# Side-chain replacements in a minibinder against PorP/SprF

The target is PorP/SprF, a membrane protein of the type IX secretion system, from Cytophagales.

Target sequence: MKNYFAAVLIFFCLSASAQQDPLYSQYLNNPFVLNPAYAGLTNNLNFSLGYRSQWAGFEGSPKTINFNSHISLHDNKMGAGLMVISDQIGNSTINEIFGSYSYRINVTDSKILSFGLQAGIANYQIDNSKVNPFDSGDPLFQGNNSETKPSFGFGAILKDDKFFISLSVPRMLSTTIETQGKQASLYTQHYYLMGSYLFFLSERIRFKPSTLLKFVSGAPASVDLNASFIINEKYQAGLLTRSFNTYGLFVQALWNDSFRFGYTFEMPTGSSVGTNFTSHEITIGYRLNALGFHRNNGVLSY

The site is a stretch of the target's beta strands together with neighbouring loops. A helical minibinder of 75 residues lies against it, mainly through its third helix.

Starting binder sequence: MSQFEEVFDLFIEINKDDPEIRKLIKKAKKKTKKLLKKGYYYIVIHIVHAIIIAQNHGDKEAMKRLLKMLIRAFN

Here is the predicted structure of the unmutated complex.
């Protein structure tokens, strides 16, 4: 029975190939970028700044910057968060800001079920500014052509000290644009299902396999698979694949108890877009115990 | 797939009196089919959304630039 389940899962993974949101690798250690229910689950105050250059050999290639922060509140019963995103392809930019709220319950003595909501705005713009370092244009407030729309999302997480299961819809509203009495749906809701397990191989070495399933209505499912080793609760190194069309490696290190630095390299296969279009992602994080009940527990894990 | 074909066919109809833009739209439509077969919805959606915004504002120069960007994707 296990063998049939594994074979069916592998078959679905081989069939998957659709993607509408910016790709992040930082979700591997910061699920908040995909799920508002993660807000404050680290039981501290977290800041994260990520930069992703996707398909770097492509002129006008996607560049994404994501700043986020989240905090545990009310004796770790609630969380709040903020996320600011700028996603640019060529001279086209999507800017987003979200506020998040999470609430959790103890299902058992060891298992936590968290629910989260996020709300914000998305600003879509075309920046026609000439390339000049002294141009005064602000991409957030200047653009020859722009549109602004609300955005809402939700999620749920079930976790303990070894496993992590996440279900989320970070953007619930589909975007349709009407032109000349016809409509085109340009953004369809993404459903994310993430699972991870933490194996304790020794006191110093942990192994973390993880998967992310992505569903978009009207498209084949997409899957990320990854596995990593965590050494001394401080260093992490691993491999990832995205629908077997891209392969990558990632590293992360905790500099002290507060700062973390991460890097991911991804290379598409020659049968997808070509091996020249590599992707790079850098993350910098900072954590602190801002309230009396806060506690920095476990590094590089959930 | 069919939603993008409808959008591009609408672009062709709207711009039927401008041969330069009409040619670019047809080339972009062909390129879009190739990109979507490989599953690259992210880049297509982002650029097509920007093209719709340019069309709605009557900005023909932005539209030409965006169409050329789509045609040249991964070249």
């Amino acid at each position: 029975m296990k063998n049939y389940f594994a074979a069916v899962l592998i078959f679905f993974c081989l069939s998957a190939s659709a993607q509408q949101d910016p790709l992040y690798s930082q979700y591997l250690n910061n699920p908040f970028v995909l799920n508002p229910a993660y807000a404050g689950l680290t039981n501290n105050l977290n800041f994260s700044l990520g930069y992703r250059s996707q398909w770097a050999g492509f002129e006008g290639s996607p560049k994404t910057i994501n700043f986020n922060s989240h905090i545990s509140l009310h004796d770790n019963k609630m969380g709040a968060g903020l996320m600011v995103i700028s996603d640019q392809i060529g001279n086209s930019t999507i800017n987003e800001i979200f506020g998040s709220y999470s609430y959790r319950i103890n299902v058992t003595d060891s298992k936590i079920l968290s629910f989260g909501l996020q709300a914000g705005i998305a600003n879509y713009q075309i920046d026609n500014s000439k390339v000049n370092p002294f141009d005064s244009g602000d991409p957030l407030f200047q653009g020859n052509n722009s549109e602004t729309k609300p955005s809402f999302g939700f999620g749920a997480i079930l976790k303990d000290d070894k496993f992590f299961i996440s279900l989320s819809v970070p953007r619930m509203l589909s975007t349709t644009i009407e032109t000349q009495g016809k409509q085109a749906s340009l953004y369809t809701q993404h459903y994310y299902l993430m699972g991870s397990y933490l194996f304790f191989l020794s006191e110093r070495i942990r192994f973390k396999p993880s998967t992310l399933l992505k569903f978009v209505s009207g498209a084949p499912a997409s899957v990320d698979l990854n596995a990593s080793f965590i050494i001394n609760e401080k260093y992490q190194a691993g491999l990832l694949t995205r629908s077997f069309n891209t392969y990558g490696l990632f590293v992360q290190a905790l500099w002290n108890d507060s700062f973390r630095f991460g890097y991911t390299f991804e290379m598409p296969t020659g049968s997808s877009v070509g091996t020249n279009f590599t992707s790079h992602e850098i993350t910098i994080g900072y954590r602190l115990n801002a309230l009396g009940f806060h506690r920095n527990n476990g590094v590089l894990s959930y | 797939m069919s939603q993008f074909e409808e959008v591009f066919d609408l672009f062709i109809e709207i711009n039927k009196d401008d041969p330069e833009i009409r040619k670019l739209i047809k080339k972009a439509k062909k390129k879009t089919k190739k990109l979507l077969k490989k599953g690259y919805y992210y880049i297509v959606i982002h650029i097509v959304h920007a093209i719709i915004i340019a069309q709605n504002h009557g900005d023909k120069e932005a539209m030409k630039r965006l169409l050329k960007m789509l045609i040249r994707a991964f070249n």

All structures and outcomes here are computed, by comparing predicted interfaces, rather than measured. Each trial makes one or more replacements in the baseline, the best binder so far.

Trial 1. Tyr42 to His and Ile53 to Val, in helix 3, come with Met69 to Gln in helix 4. Of the two designs, the better predicted binder is the variant. His42 keeps the hydrogen bond to target Asp87 and adds a backbone bond to target Asp21. Val53 trades target Tyr124 for Ser146, while Gln69 gives up most of methionine's packing on target Ile89 and Gly90. No single replacement can take the credit, and all three enter the baseline.

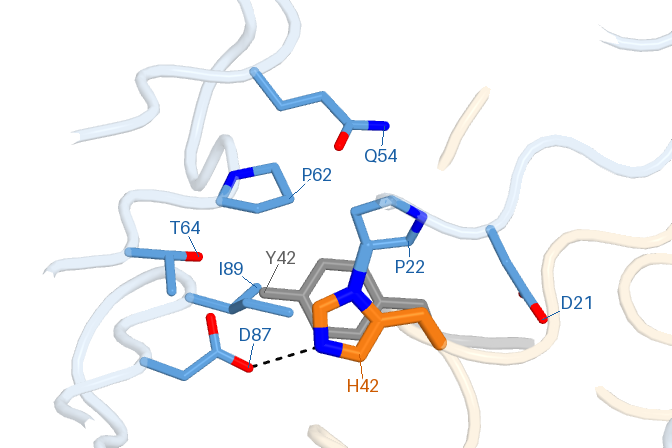
Tyr42 to His beside target Asp21, Pro22, Asp87 and Ile89, with the old side chain gray, the new one orange and target residues blue. Dashes in these pictures mark polar contacts in a single prediction; only those that persist from model to model count as bonds in the text.

Trial 2. If Lys38 to Glu is made in helix 2, the binder is predicted to bind worse. Lysine only grazes target Ala18, Gln19 and Gln20, whereas glutamate hydrogen-bonds to target Ser272. Meanwhile, binder His49 loses its contacts with target Ser174 and Thr175, so the new bond at the edge may cost a better fit at the centre. Lys38 stays.

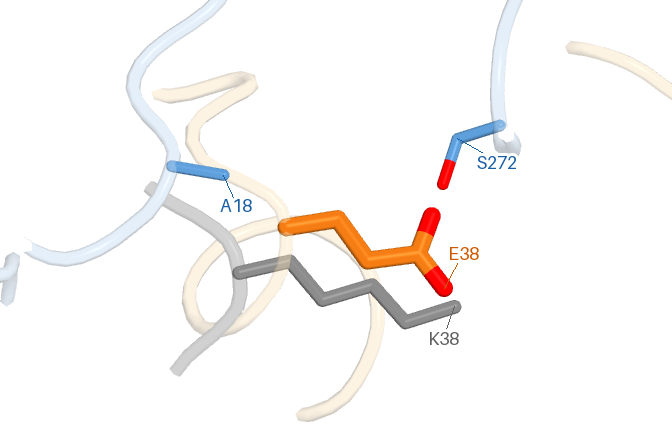
Lys38 to Glu with target Ala18 and Ser272.

Trial 3. Here is the call for Glu6 to Lys and Phe11 to Trp in helix 1, with Leu36 to Ala in helix 2: predicted binding is far down. In the baseline, Phe11 rests on target Ile177, while the other two hardly reach the target. The variant cannot be placed reliably, so its contacts are unknown. Tryptophan might crowd the interface, or alanine might loosen the binder's fold, but the effects cannot be separated. None is kept.

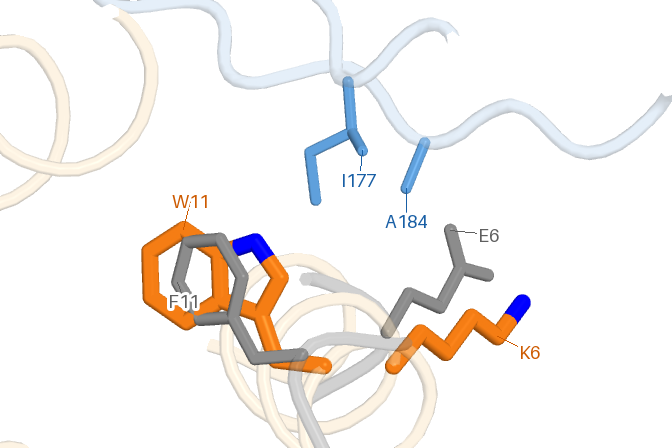
Phe11 to Trp and Glu6 to Lys, laid onto the baseline pose, with target Ile177 and Ala184.

Trial 4. For Gln3 to Thr in helix 1, the computed verdict is a roughly equivalent binder. Glutamine lies against target Leu186 and hydrogen-bonds to the backbone of target Tyr187, both of which the shorter threonine only brushes. These contacts may be worth little, or shifts around binder Tyr40 may offset their loss. The baseline keeps Gln3.

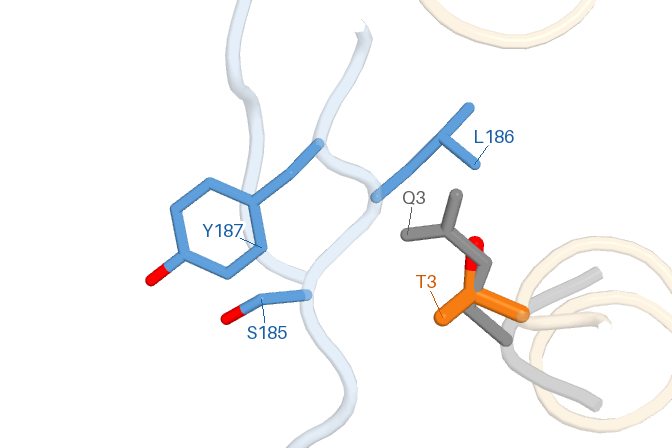
Gln3 to Thr with target Ser185, Leu186 and Tyr187.

Trial 5. Basically, Gln69 to Val in helix 4 pushes predicted binding steeply downward. Glutamine makes only faint contact with target Ile89 and Gly90, which does not explain why the variant lacks a dependable pose. Methionine and glutamine both sit comfortably in helices, so one possibility is that valine, branched close to the backbone, unsettles this one. Gln69 remains.

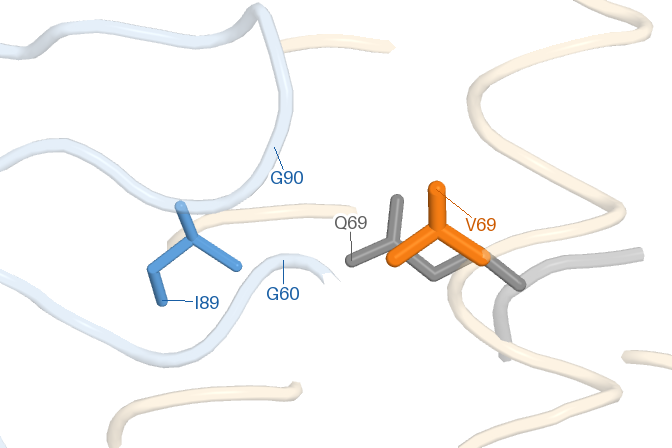
Gln69 to Val with target Gly60, Ile89 and Gly90.

Trial 6. With His49 to Ile and Val53 to Ser in helix 3, plus Phe74 to Tyr in the terminal loop, the binder is expected to fall far short of the baseline. His49 had a hydrogen bond to target Thr175, Val53 packed on target Ile126, and Phe74 sat among target Trp55, Phe58 and Val273. No trustworthy complex emerges for the variant. Losing the bond, losing nonpolar packing or putting a hydroxyl in a greasy patch could each contribute. All three are discarded.

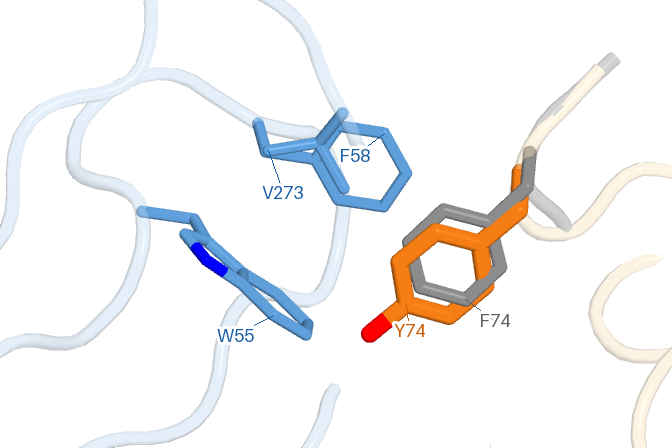
Phe74 to Tyr, laid onto the baseline pose, with target Trp55, Phe58 and Val273.

Trial 7. Tyr41 to Phe, His46 to Ile and Ile52 to Leu all fall in helix 3. Between this variant and the baseline, the better predicted binder is the baseline, by far. There, Tyr41 lies against target His190, Val216 and Ala219, His46 hydrogen-bonds to target Ser92, and Ile52 meets target Thr175, Ile177 and Leu186. The variant's placement is uncertain. Isoleucine cannot make histidine's side-chain bond, a plausible cause that this trial does not isolate. The baseline stands.

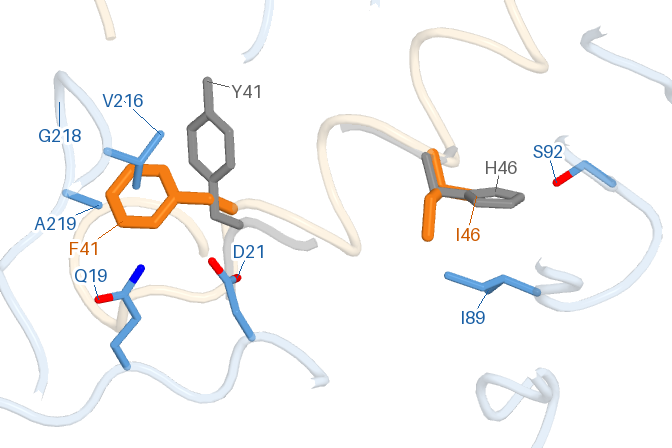
His46 to Ile and Tyr41 to Phe, laid onto the baseline pose, with target Asp21, Ile89, Ser92 and Val216.

Trial 8. If Ile45 to Ser is made in helix 3, the binder is predicted to bind better. Isoleucine presses on target Leu186 and Thr188, whereas serine hydrogen-bonds to that threonine. Binder His49 also gains packing on target Leu173, and binder Asp59 bonds to target Asn128. A small polar side chain may let the helix settle more snugly against the strands. Ser45 joins the baseline.

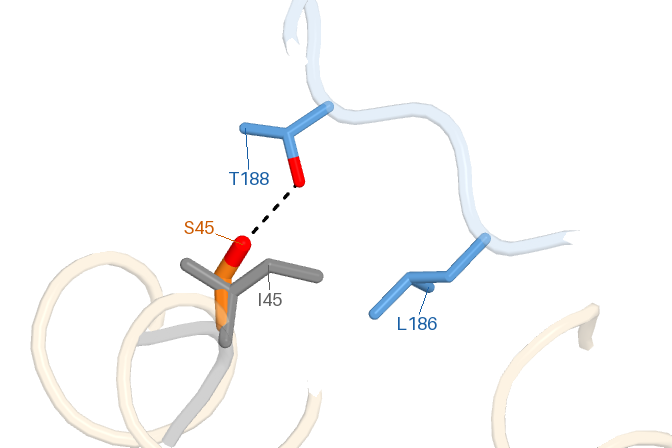
Ile45 to Ser with target Leu186 and Thr188.

Trial 9. The call for Tyr40 to His, in the loop before helix 3, is that modelled binding is down. Both rings lean on target Trp55, but histidine hydrogen-bonds to target Asp21 where tyrosine bonded to target Gln20. The backbone bond between binder Gly39 and target Gln20 also disappears, suggesting that tyrosine helps position this loop. Tyr40 is retained.

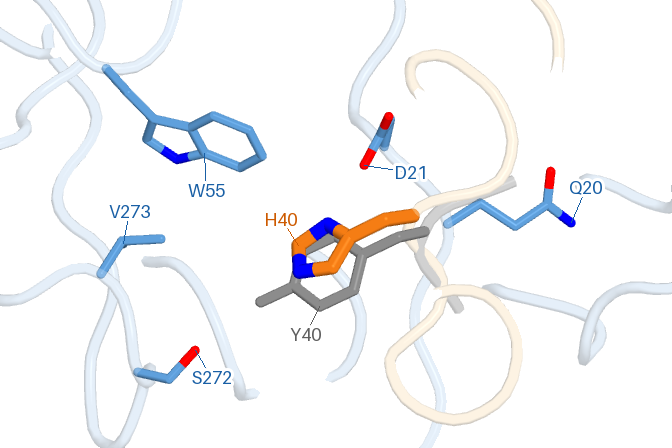
Tyr40 to His with target Gln20, Asp21 and Trp55.

Trial 10. For Lys38 to Glu, now on the baseline carrying Ser45, the predicted verdict is a badly impaired binder. Glutamate exchanges lysine's light contacts near the target's amino terminus for hydrogen bonds to target Ser271 and Ser272. Binder Tyr41 loses its backbone bond to target Asp21, and Ser45 its bond to target Thr188. As in trial 2, bonding at the edge seems to pull helix 3 out of position. The replacement is dropped.

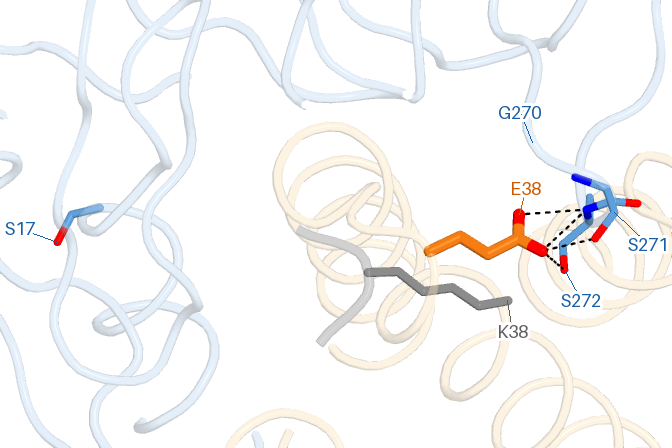
Lys38 to Glu with target Ser17, Ser271 and Ser272.

Trial 11. Put simply, His46 to Tyr in helix 3 drives computed binding sharply downward. Histidine nestles against target Ile89 and Ile94 while hydrogen-bonding to target Asp87 and Ser92. With tyrosine, no reliable bound arrangement is found. The longer ring probably cannot fit this space or reproduce those bonds. Here the loss can be assigned to position 46 alone, and histidine stays.

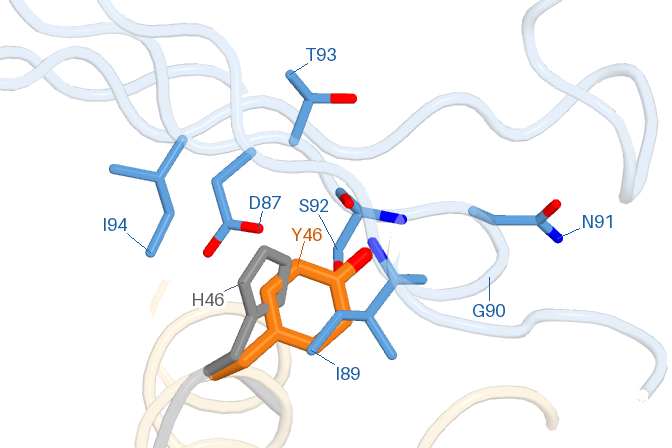
His46 to Tyr, laid onto the baseline pose, with target Asp87, Ile89, Ser92 and Ile94.

Trial 12. When Glu13 to Tyr in helix 1 is included with Ser45 to Tyr and His46 to Leu in helix 3, the binder is expected to underperform the baseline severely. The old side chains supply a salt bridge to target Lys182 and hydrogen bonds to target Thr188, Asp87 and Ser92. The new ones cannot be located with confidence. Lost charge, added bulk at 45 and lost polarity at 46 are all possible causes. Nothing carries forward.

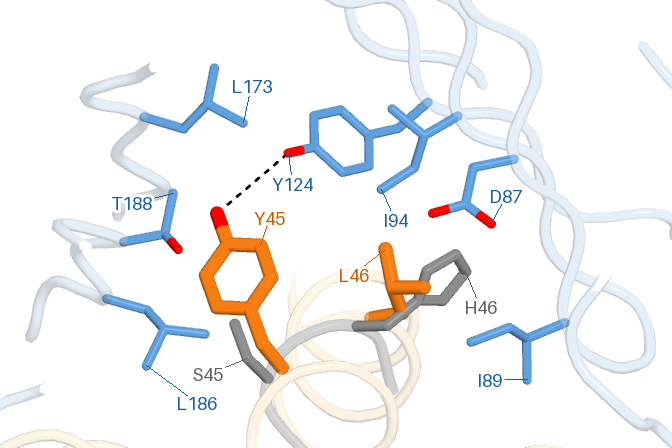
His46 to Leu and Ser45 to Tyr with target Asp87, Ile94, Leu186 and Thr188.

Trial 13. Of the baseline and the Tyr41 to Lys variant, the stronger predicted binder is the baseline. At the start of helix 3, tyrosine spreads across target Thr188, His190, Val216 and Ala219. Of these, lysine keeps only Val216, though it adds a hydrogen bond to the backbone of target Ser217. A flexible chain apparently covers this patch less well than a broad ring. Tyr41 is kept.

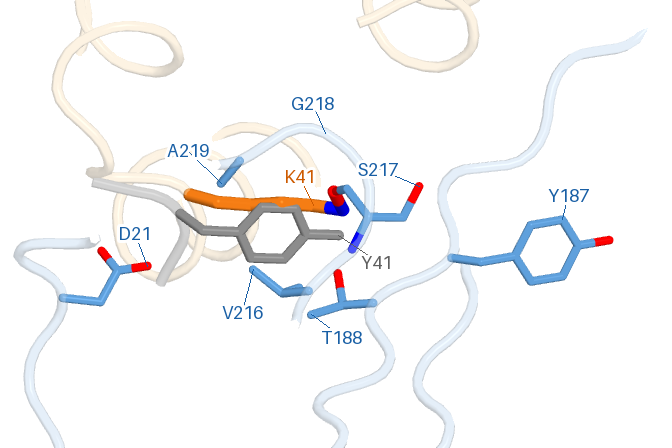
Tyr41 to Lys with target Thr188, Val216, Ser217 and Ala219.

Trial 14. If Gly39 to Lys is made in the loop before helix 3, the binder is predicted to bind far worse. Glycine bonds backbone to backbone with target Gln20. Lysine instead lies against target Gln19 and Asn245, and binder Tyr40 loses its own bond to target Gln20. Glycine may permit a turn that residues with side chains adopt poorly, and it remains in the baseline.

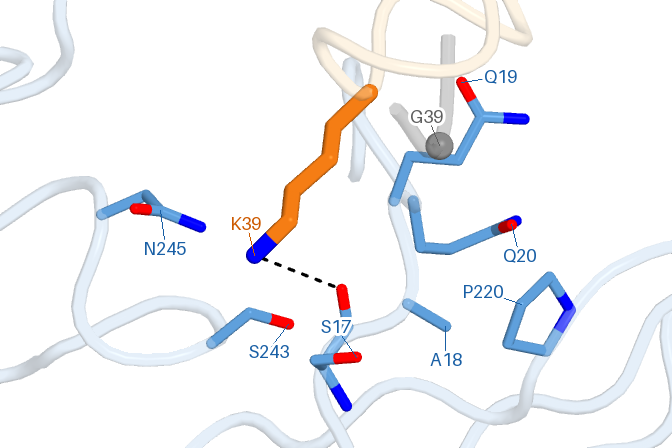
Gly39 to Lys with target Gln19, Gln20 and Asn245.

Trial 15. Here is the call for Ile47 to Glu in helix 3: predicted binding is down heavily. Isoleucine scarcely meets target Ile89, and the variant has no credible pose, so the contacts say little. Ile47 may support the binder's own core, where a charge would be costly. It is left in place.

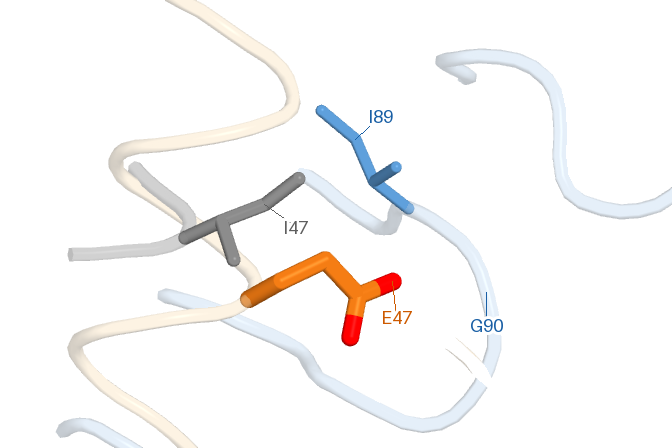
Ile47 to Glu with target Ile89 and Gly90.

Trial 16. For Val53 to Met in helix 3, the computed verdict is a much weaker binder. Methionine retains valine's packing on target Tyr124, Ile126, Asn145, Ser146 and Glu147, and even reaches target Gln125. However, binder Asn56 loses its hydrogen bond to target Glu147. The longer side chain may prop the helix away from the strands, though the contact changes are small for so large a drop. Val53 stays.

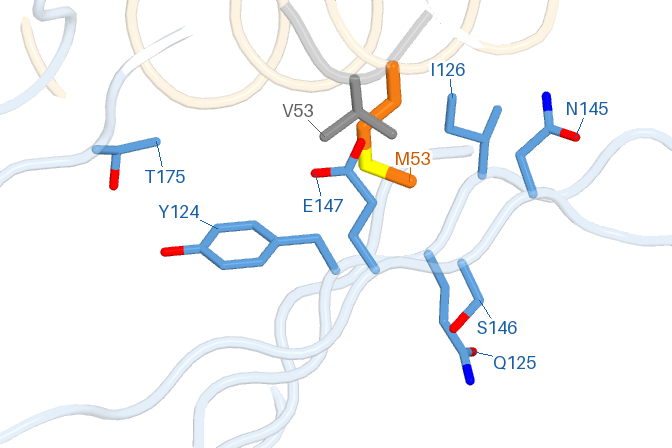
Val53 to Met with target Tyr124, Gln125, Ile126 and Glu147.

Trial 17. Basically, Phe11 to Leu in helix 1 pushes predicted binding upward. Both side chains rest on target Ile177, but with leucine, binder Val7 gains contact with target Ala184 and binder Leu10 with target Thr179. A smaller nonpolar residue may let helix 1 sit closer. Binder His57 also gains a bond to the backbone of target Ser146, while Ser45 loses its bond to target Thr188. Leu11 is adopted.

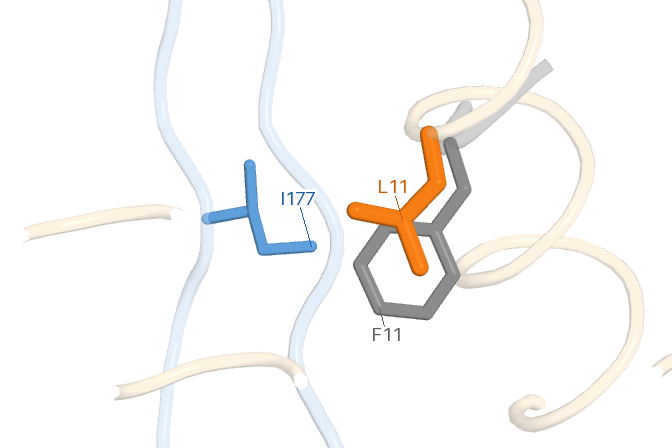
Phe11 to Leu with target Ile177.

The best design overall carries Phe11 to Leu, Tyr42 to His, Ile45 to Ser, Ile53 to Val and Met69 to Gln. It is predicted to bind far better than the start, with a confidently modelled interface.

Final binder sequence: MSQFEEVFDLLIEINKDDPEIRKLIKKAKKKTKKLLKKGYYHIVSHIVHAIIVAQNHGDKEAMKRLLKQLIRAFN

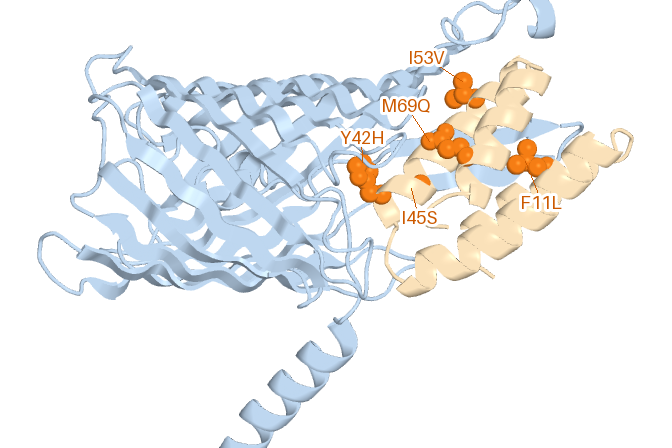
The whole final complex, with the target pale blue, the binder pale orange and the side chains that differ from the start as orange spheres.

Against this target, the predictions favor an interface carried by helix 3. Single replacements support a broad ring at binder position 41, histidine at 46 facing target Ser92, and compact valine over methionine at 53. They also favor serine at 45, perhaps as much for its size as for its hydrogen bond, which the final model lacks. Binder His42 and His49 bond to target Asp87 and Thr175 respectively, and binder Phe74 covers target Trp55 and Phe58, although none of these was tested alone.

Around that helix, the predictions favor leucine at binder position 11 against target Ile177, with Gly39 and Tyr40 in the connecting loop. They disfavor glutamate at 38 or 47, valine at 69, and the longer side chains tried at 46 and 53. Even a position that hardly meets the target can be costly to change, and a new contact at the edge seems a poor trade when it disturbs helix 3.